# Designing an antibody Fv against hybrid signal transduction histidine kinase I

Target, from Cytophagales hybrid signal transduction histidine kinase I: MESSLAGVRVLIVDDNTLNLKLFSKLIAKWGAMTATAENGKQAVDMVRQHQENLTPYHVIIMDLQMPVMDGATACRTIREFDQSVVILAASANELLKEEMMLSGFTDCVLKPFDTAQLHEKLIASIT

Starting Fv, numbered sequentially along each chain: VH: QVQLVQSGAEVKKPGASVKVSCKASGYSFGIVLIHWVRQAPGQGLEWMGYISRDGGNTKYNEKFKGKATMTSDTSASTAYMELSSLRSDDTAVYYCAREVIGYESMTYWGQGTTVTVSS VL: DIVMTQSPSTLSASVGDRVTITCKASQSISDFLAWYQQKPGKAPKLLISDATSLKSGVPSRFSGSGSGTEFTLTISSLQPDDFATYFCQQDYSDTWTFGQGTKLEIK

Backbone model:
Amino acid sequence: MESSLAGVRVLIVDDNTLNLKLFSKLIAKWGAMTATAENGKQAVDMVRQHQENLTPYHVIIMDLQMPVMDGATACRTIREFDQSVVILAASANELLKEEMMLSGFTDCVLKPFDTAQLHEKLIASIT
Amino acid sequence: QVQLVQSGAEVKKPGASVKVSCKASGYSFGIVLIHWVRQAPGQGLEWMGYISRDGGNTKYNEKFKGKATMTSDTSASTAYMELSSLRSDDTAVYYCAREVIGYESMTYWGQGTTVTVSS
Amino acid sequence: DIVMTQSPSTLSASVGDRVTITCKASQSISDFLAWYQQKPGKAPKLLISDATSLKSGVPSRFSGSGSGTEFTLTISSLQPDDFATYFCQQDYSDTWTFGQGTKLEIK
């Protein structure tokens, strides 16, 4: 698992500071470059900035329920200017595939994350 | 390199208040937390709480609720901690420390601010 | 909350000695443990993050080990500059808690 995500840029979006710390530490152990945002507006701004600077994120892990701008709204907003970035919905509850696709999510992951399943989802996202 | 520069030493009487500043230089993307940690003379380190750089997220150690108030001025890149109703046992060095979520080796500390409370 | 317990509280040693400081957590914190060095009148200096990751510029005689609830800081060959107080700190939760400190004194 070490270095399996070397060179991959991952944005983690969650309004819970503990989740941000735990997920970023875990994903960084796999060699990824991680960044964090605490709401959908920050996430949209960061994705736009990195796309303009030619250092786009490869994967975004987007929590659904956040203040300021929720994950579904953030995902739809990103899809206005980036149709290809992988966006994984993070949820405590299973999402229907149809609901996911209406917002533009690529896939979903359940919280709390199973370490092996999260790793598998991230590897699948970069192939 | 990120540097945290804190305001100078303060001498106060019991019952007064004090506001300590912590100015961060250098830009960082992502979530930045400014932690406050106190160290009474001859004692260990005691975490007081954090505030996000943008001021929208705070958490206090229960011990300091009502005593400490943390604020942030994003335009000045400065965090503040105000201590109210000072007592002699508030005499300590107060540190700020910056944490960037996702960059665990990037924790930096200010030089500390000595607050002395005496009659 | 997560309580961090260091031992010993004071350690007397000579230059060249191998020294070990232990830190126990009241619950598993995985490897989310930091070690700090502090000299009188100075801010704490981060030595090790994530239990084992040596910060840039820190001498290689410092090393960390452990995971879960038990962690150690080892100085393989003590130098005069190493006489200081050392703290462990859990970084598992969004709160910080510190061990009570270990004062490393010259024998």

All structures and binding outcomes here are computational estimates, and none has been measured.

## Trial 1

Q: Heavy-chain G102 makes a backbone hydrogen bond with target T34, and light-chain Y92 rests against target L22. What follows from swapping G to T at heavy-chain position 102 and Y to K at light-chain position 92?

A: A predicted loss, so the start remains the running best. No reliable pose emerges, and neither swap can be blamed individually.

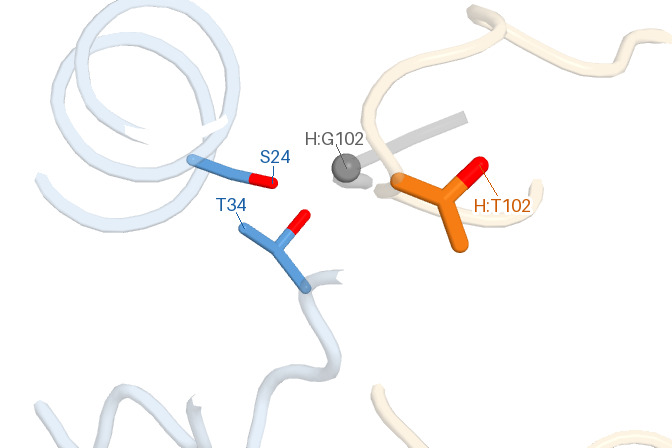
G to T at heavy-chain position 102 near target S24 and T34, with the old residue gray, the new orange and the target blue. Each close-up shows one of several predicted models, with close polar atoms joined by dashes; the text goes by what most predictions agree on, which may be fewer bonds.

## Trial 2

Q: Light-chain D94 grazes target T17, L18 and K21. What does D to M at position 94 do?

A: It is predicted to be tolerated, but is not kept. Methionine settles against target T17 and L18, perhaps offset by heavy-chain N57 losing its hydrogen bond to T17.

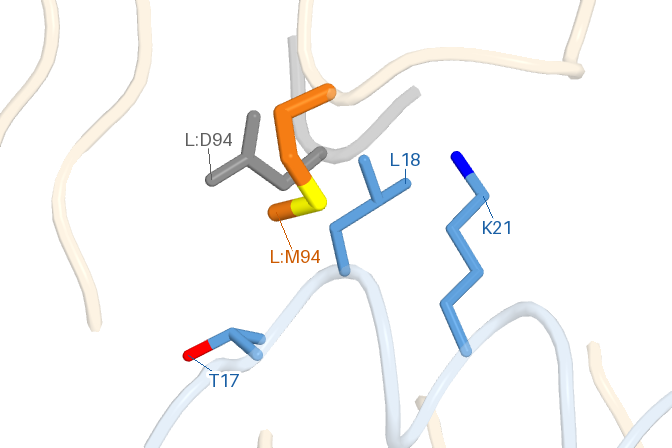
D to M at light-chain position 94, with target T17, L18 and K21.

## Trial 3

Q: Heavy-chain G30 brushes target T36 and M46, while heavy-chain Y103 skims target T34. What about G to F at position 30 with Y to N at position 103?

A: Predicted binding holds level, and neither is kept. Phenylalanine meets target A35, while asparagine contacts target M33 and T34, making backbone hydrogen bonds with the latter. These added contacts bring no evident advantage.

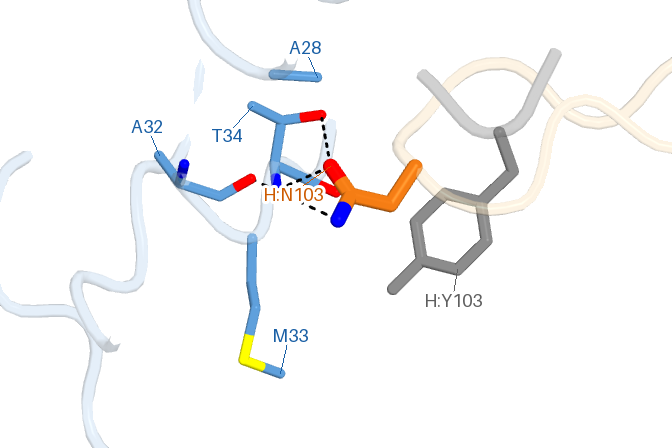
Y to N at heavy-chain position 103, with target M33 and T34.

## Trial 4

Q: Light-chain F32 lies against L22 and K25 on a target helix. How does F to Y at position 32 fare?

A: It is predicted to boost binding and enters the running best. Tyrosine contacts target K25 and K29. Heavy-chain D54 gains a hydrogen bond to target Q42, heavy-chain N57 switches its bond from target T17 to E38, and heavy-chain G102 loses its bond to target T34. The benefit may reflect this wider adjustment more than the hydroxyl itself.

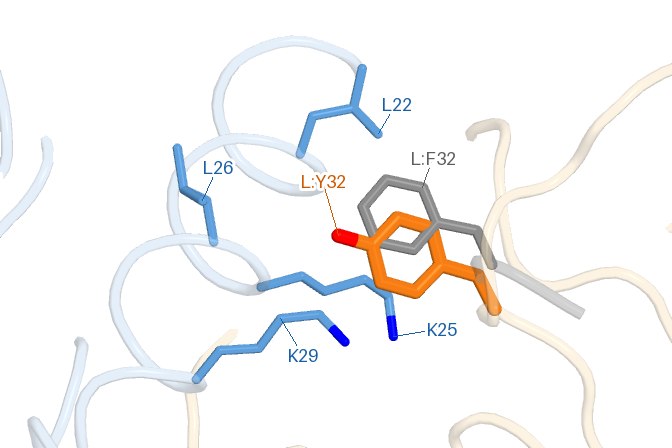
F to Y at light-chain position 32, with target L22, K25 and K29.

## Trial 5

Q: Heavy-chain Y27 just reaches target Q49, and light-chain D94 now rests on target T17. What comes of Y to W at heavy-chain position 27 plus D to Y at light-chain position 94?

A: The calculation strongly disfavors the pair, which is dropped. Both side chains grow, but without a dependable pose the cause stays unclear.

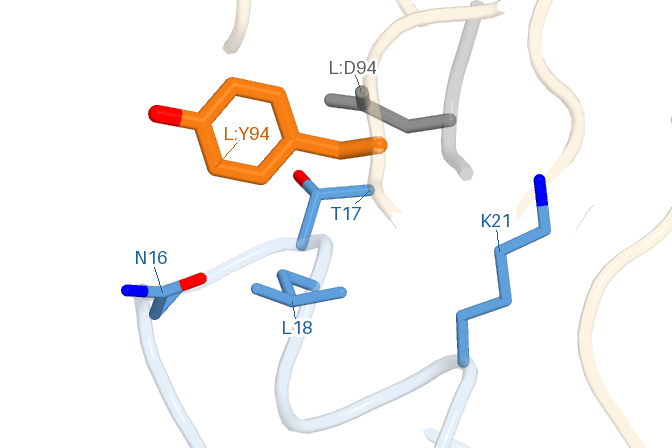
D to Y at light-chain position 94, with target T17, L18 and K21.

## Trial 6

Q: Heavy-chain I31 contacts target T36, A37 and E38, with a backbone hydrogen bond to T36. Does I to V at position 31 matter?

A: Yes, a large predicted gain makes this the running best. Valine keeps those contacts, adds target L20 and bonds backbone to backbone with T36. Heavy-chain F29 also reaches target Q49, and heavy-chain S52 hydrogen-bonds to target E38. The smaller side chain probably lets the loop fit the target strand more closely.

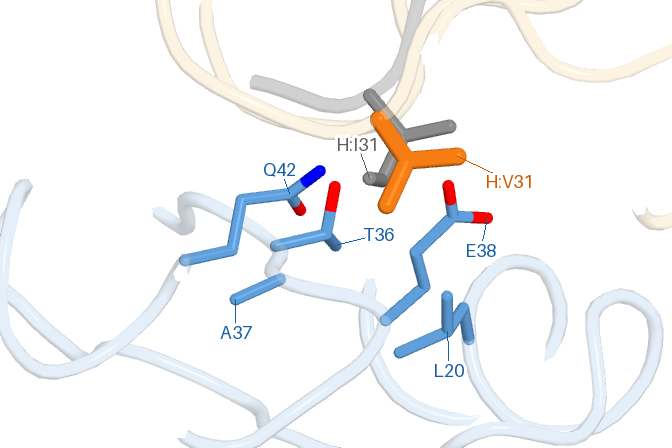
I to V at heavy-chain position 31, with target L20, T36, A37 and E38.

## Trial 7

Q: Heavy-chain Y50, in CDR-H2, leans on target T17. What happens with Y to P at position 50?

A: The variant is expected to be a much weaker binder and is set aside. Proline makes no lasting target contact, and heavy-chain Y103 loses its backbone pairing with target T34. Removing the aromatic ring and constraining the backbone may both contribute.

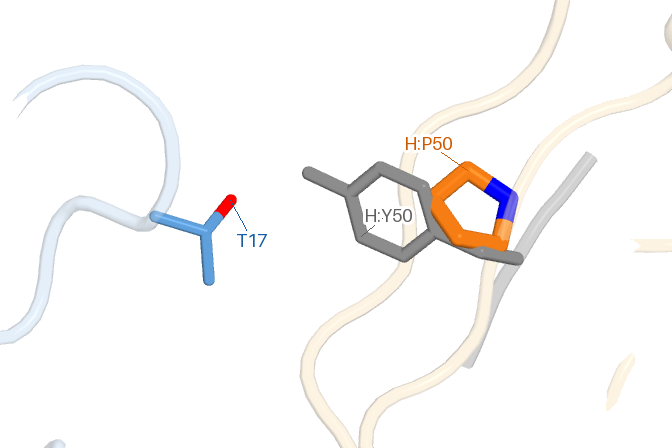
Y to P at heavy-chain position 50, with target T17.

## Trial 8

Q: Heavy-chain V31 touches target L20, T36, A37 and E38. How does V to L at position 31 compare?

A: It is predicted to diminish binding sharply, so valine stays. Leucine contacts target L20, K21 and T36 but loses A37, E38 and the backbone bonds. Its longer, differently branched shape apparently fits the strand poorly.

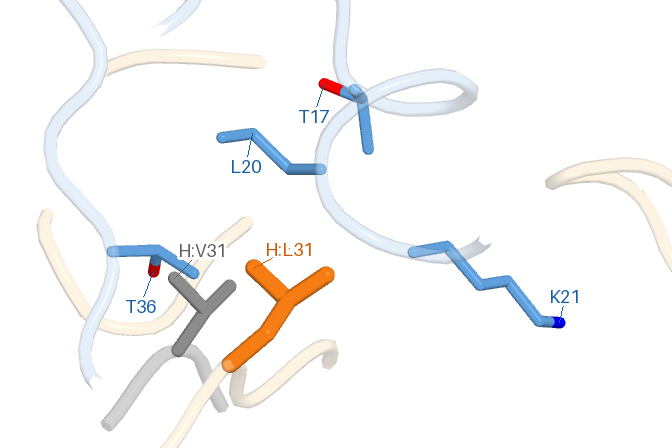
V to L at heavy-chain position 31, with target L20, K21 and T36 and the old binder overlaid on the new pose.

## Trial 9

Q: Heavy-chain V31 also pairs with the backbone of target T36. What about V to E at position 31?

A: A large predicted loss leaves valine in place. Glutamate preserves the backbone bonds but loses target A37 and brings negative charge beside target E38, making repulsion a likely cause.

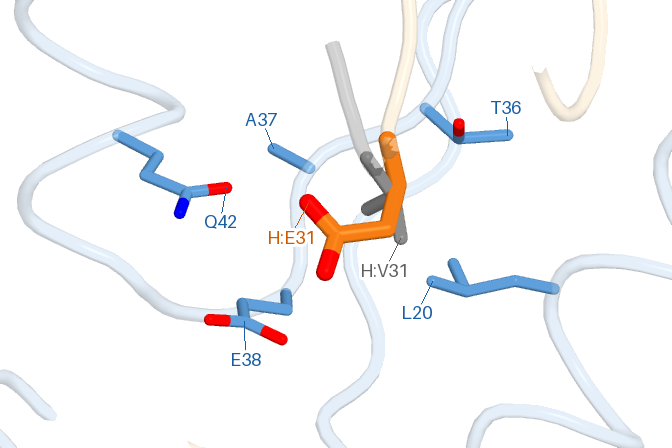
V to E at heavy-chain position 31, with target L20, T36 and E38.

## Trial 10

Q: Heavy-chain Y103 contacts target M33 and pairs with the T34 backbone, while light-chain Y32 touches target K25 and K29. What results from Y to E at heavy-chain position 103 and Y to F at light-chain position 32?

A: Computed binding hardly moves, and both tyrosines stay. Phenylalanine retains both lysine contacts. Glutamate only grazes target T34, but heavy-chain G102 regains its backbone bond there, possibly compensating.

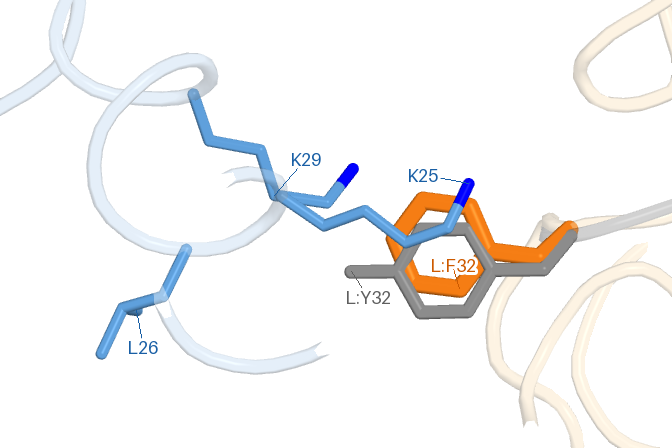
Y to F at light-chain position 32, with target K25, L26 and K29.

## Trial 11

Q: Heavy-chain L33 sits against target T17. What does L to Q at position 33 bring?

A: It is predicted to be highly damaging and is discarded. Glutamine hydrogen-bonds to T17, but heavy-chain Y50 loses contact there and heavy-chain Y103 loses its pairing with target T34. A polar bond seems a poor substitute for leucine's nonpolar fit.

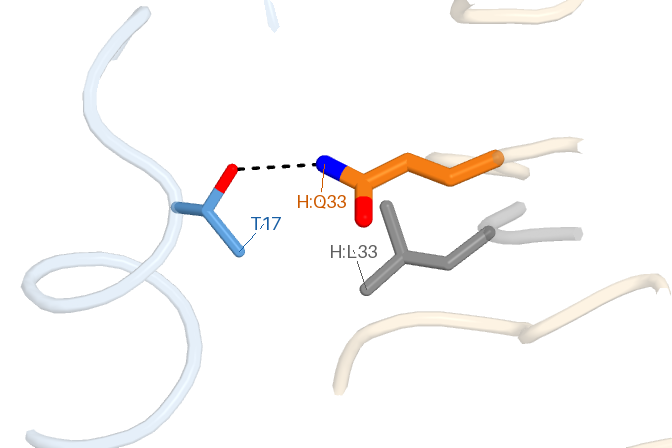
L to Q at heavy-chain position 33, with target T17.

## Trial 12

Q: At that same contact with target T17, how does L to S at heavy-chain position 33 fare?

A: Predicted binding falls steeply, so leucine remains. Serine scarcely reaches T17, the pose shifts, and heavy-chain V31 loses its backbone pairing with target T36. Leucine's bulk may help position the loop.

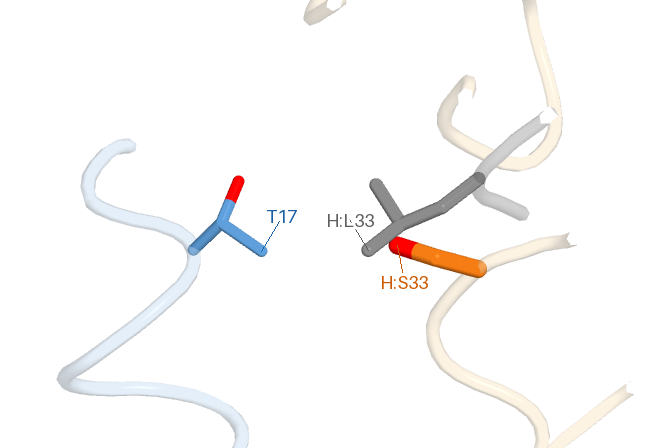
L to S at heavy-chain position 33, with target T17.

## Trial 13

Q: Heavy-chain G56 has no consistent target contact, and heavy-chain G102 brushes target S24 and T34. What about G to Y at position 56 with G to T at position 102?

A: The pair is predicted to be advantageous and joins the running best. Tyrosine lies against target E38, Q42 and V68, and threonine makes a backbone hydrogen bond with target S24, although heavy-chain Y103 loses its backbone pairing with target T34. Broader coverage may explain the gain, but neither swap is isolated.

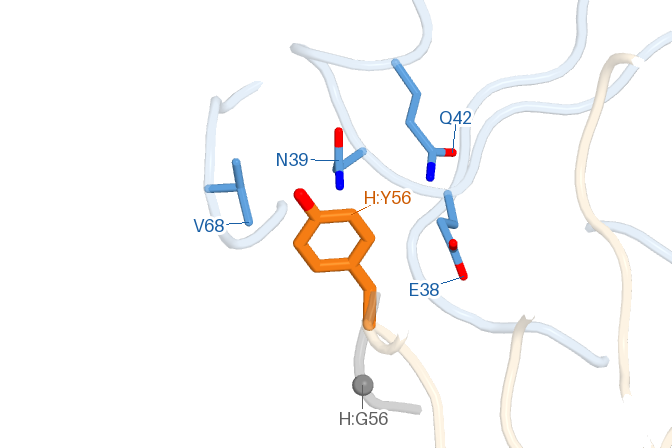
G to Y at heavy-chain position 56, with target E38, Q42 and V68.

## Trial 14

Q: Heavy-chain I101, in CDR-H3, nestles against target L20, K21 and T36. What follows from I to Q at position 101?

A: A far weaker binder is expected, so isoleucine stays. Glutamine keeps K21 and a backbone bond to T36 but no longer packs against L20 or T36, suggesting that this patch prefers a nonpolar partner.

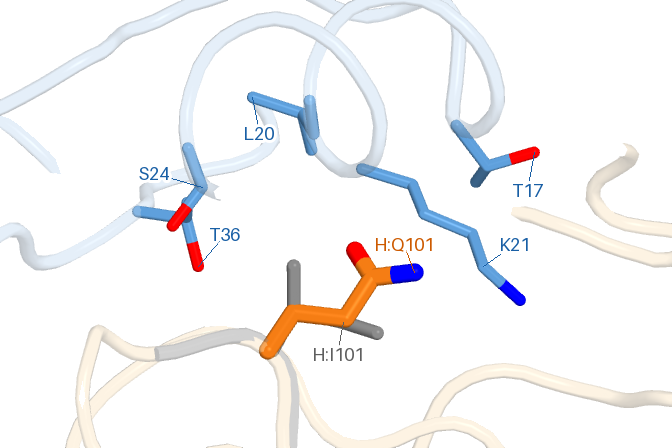
I to Q at heavy-chain position 101, with target L20, K21 and T36.

## Trial 15

Q: Heavy-chain Y103 touches target M33 and T34, with a backbone hydrogen bond to T34. Does Y to F at position 103 change anything?

A: The prediction is essentially unchanged, and the swap is not kept. Phenylalanine makes the same contacts, so the hydroxyl appears dispensable.

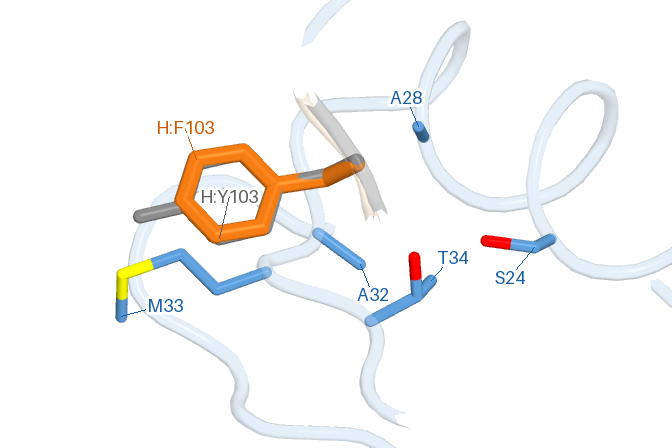
Y to F at heavy-chain position 103, with target M33 and T34.

## Trial 16

Q: Heavy-chain Y56 covers target E38, Q42 and V68, and heavy-chain Y103 covers target M33 and T34. What of Y to H at position 56 with Y to L at position 103?

A: The pair is strongly disfavored by the calculation and dropped. Histidine retains only E38, and leucine has no stable target contact. Either loss could be responsible.

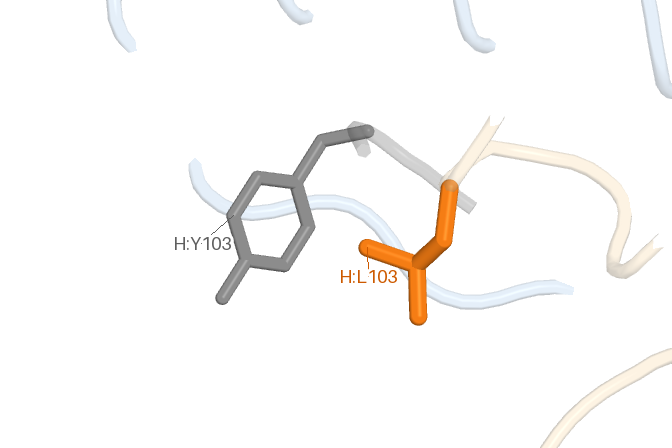
Y to L at heavy-chain position 103, with the old binder overlaid on the new pose and no target residue near enough to draw.

## What the target wants

The overall best is expected to be a much stronger binder than the start. It carries F to Y at light-chain position 32 and three heavy-chain swaps: I to V at position 31, G to Y at position 56 and G to T at position 102.

Final sequence: VH: QVQLVQSGAEVKKPGASVKVSCKASGYSFGVVLIHWVRQAPGQGLEWMGYISRDGYNTKYNEKFKGKATMTSDTSASTAYMELSSLRSDDTAVYYCAREVITYESMTYWGQGTTVTVSS VL: DIVMTQSPSTLSASVGDRVTITCKASQSISDYLAWYQQKPGKAPKLLISDATSLKSGVPSRFSGSGSGTEFTLTISSLQPDDFATYFCQQDYSDTWTFGQGTKLEIK

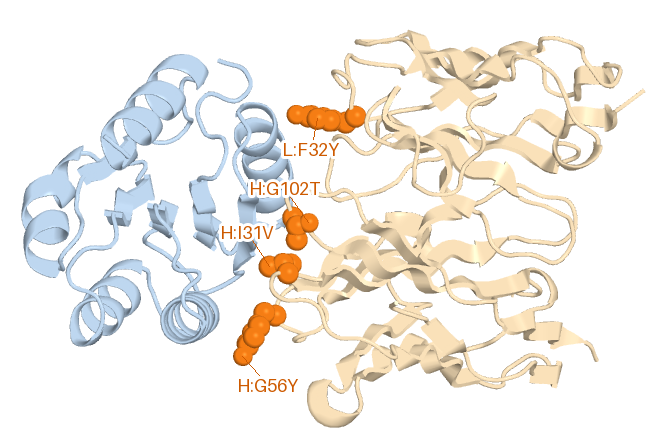
The final complex, with the target pale blue, the binder pale orange and side chains differing from the start as orange spheres.

The predictions favor closely fitting nonpolar heavy-chain residues: V31 against the target strand at T36, L33 on target T17, and I101 against target L20 and T36. They also favor heavy-chain Y50 and the combination of Y56 with T102. Light-chain Y32 is favored when introduced alone, though its reversal is tolerated alongside another swap. Heavy-chain position 103 accepts phenylalanine and, in paired swaps, asparagine or glutamate.

Heavy-chain E99 and light-chain D31, D50 and D91 form modelled salt bridges with the target's K21, K25 and K29 patch, although no trial tests them.

In the heavy chain, the predictions argue against larger or acidic side chains at position 31, polar replacements at 33 and 101, and proline at 50.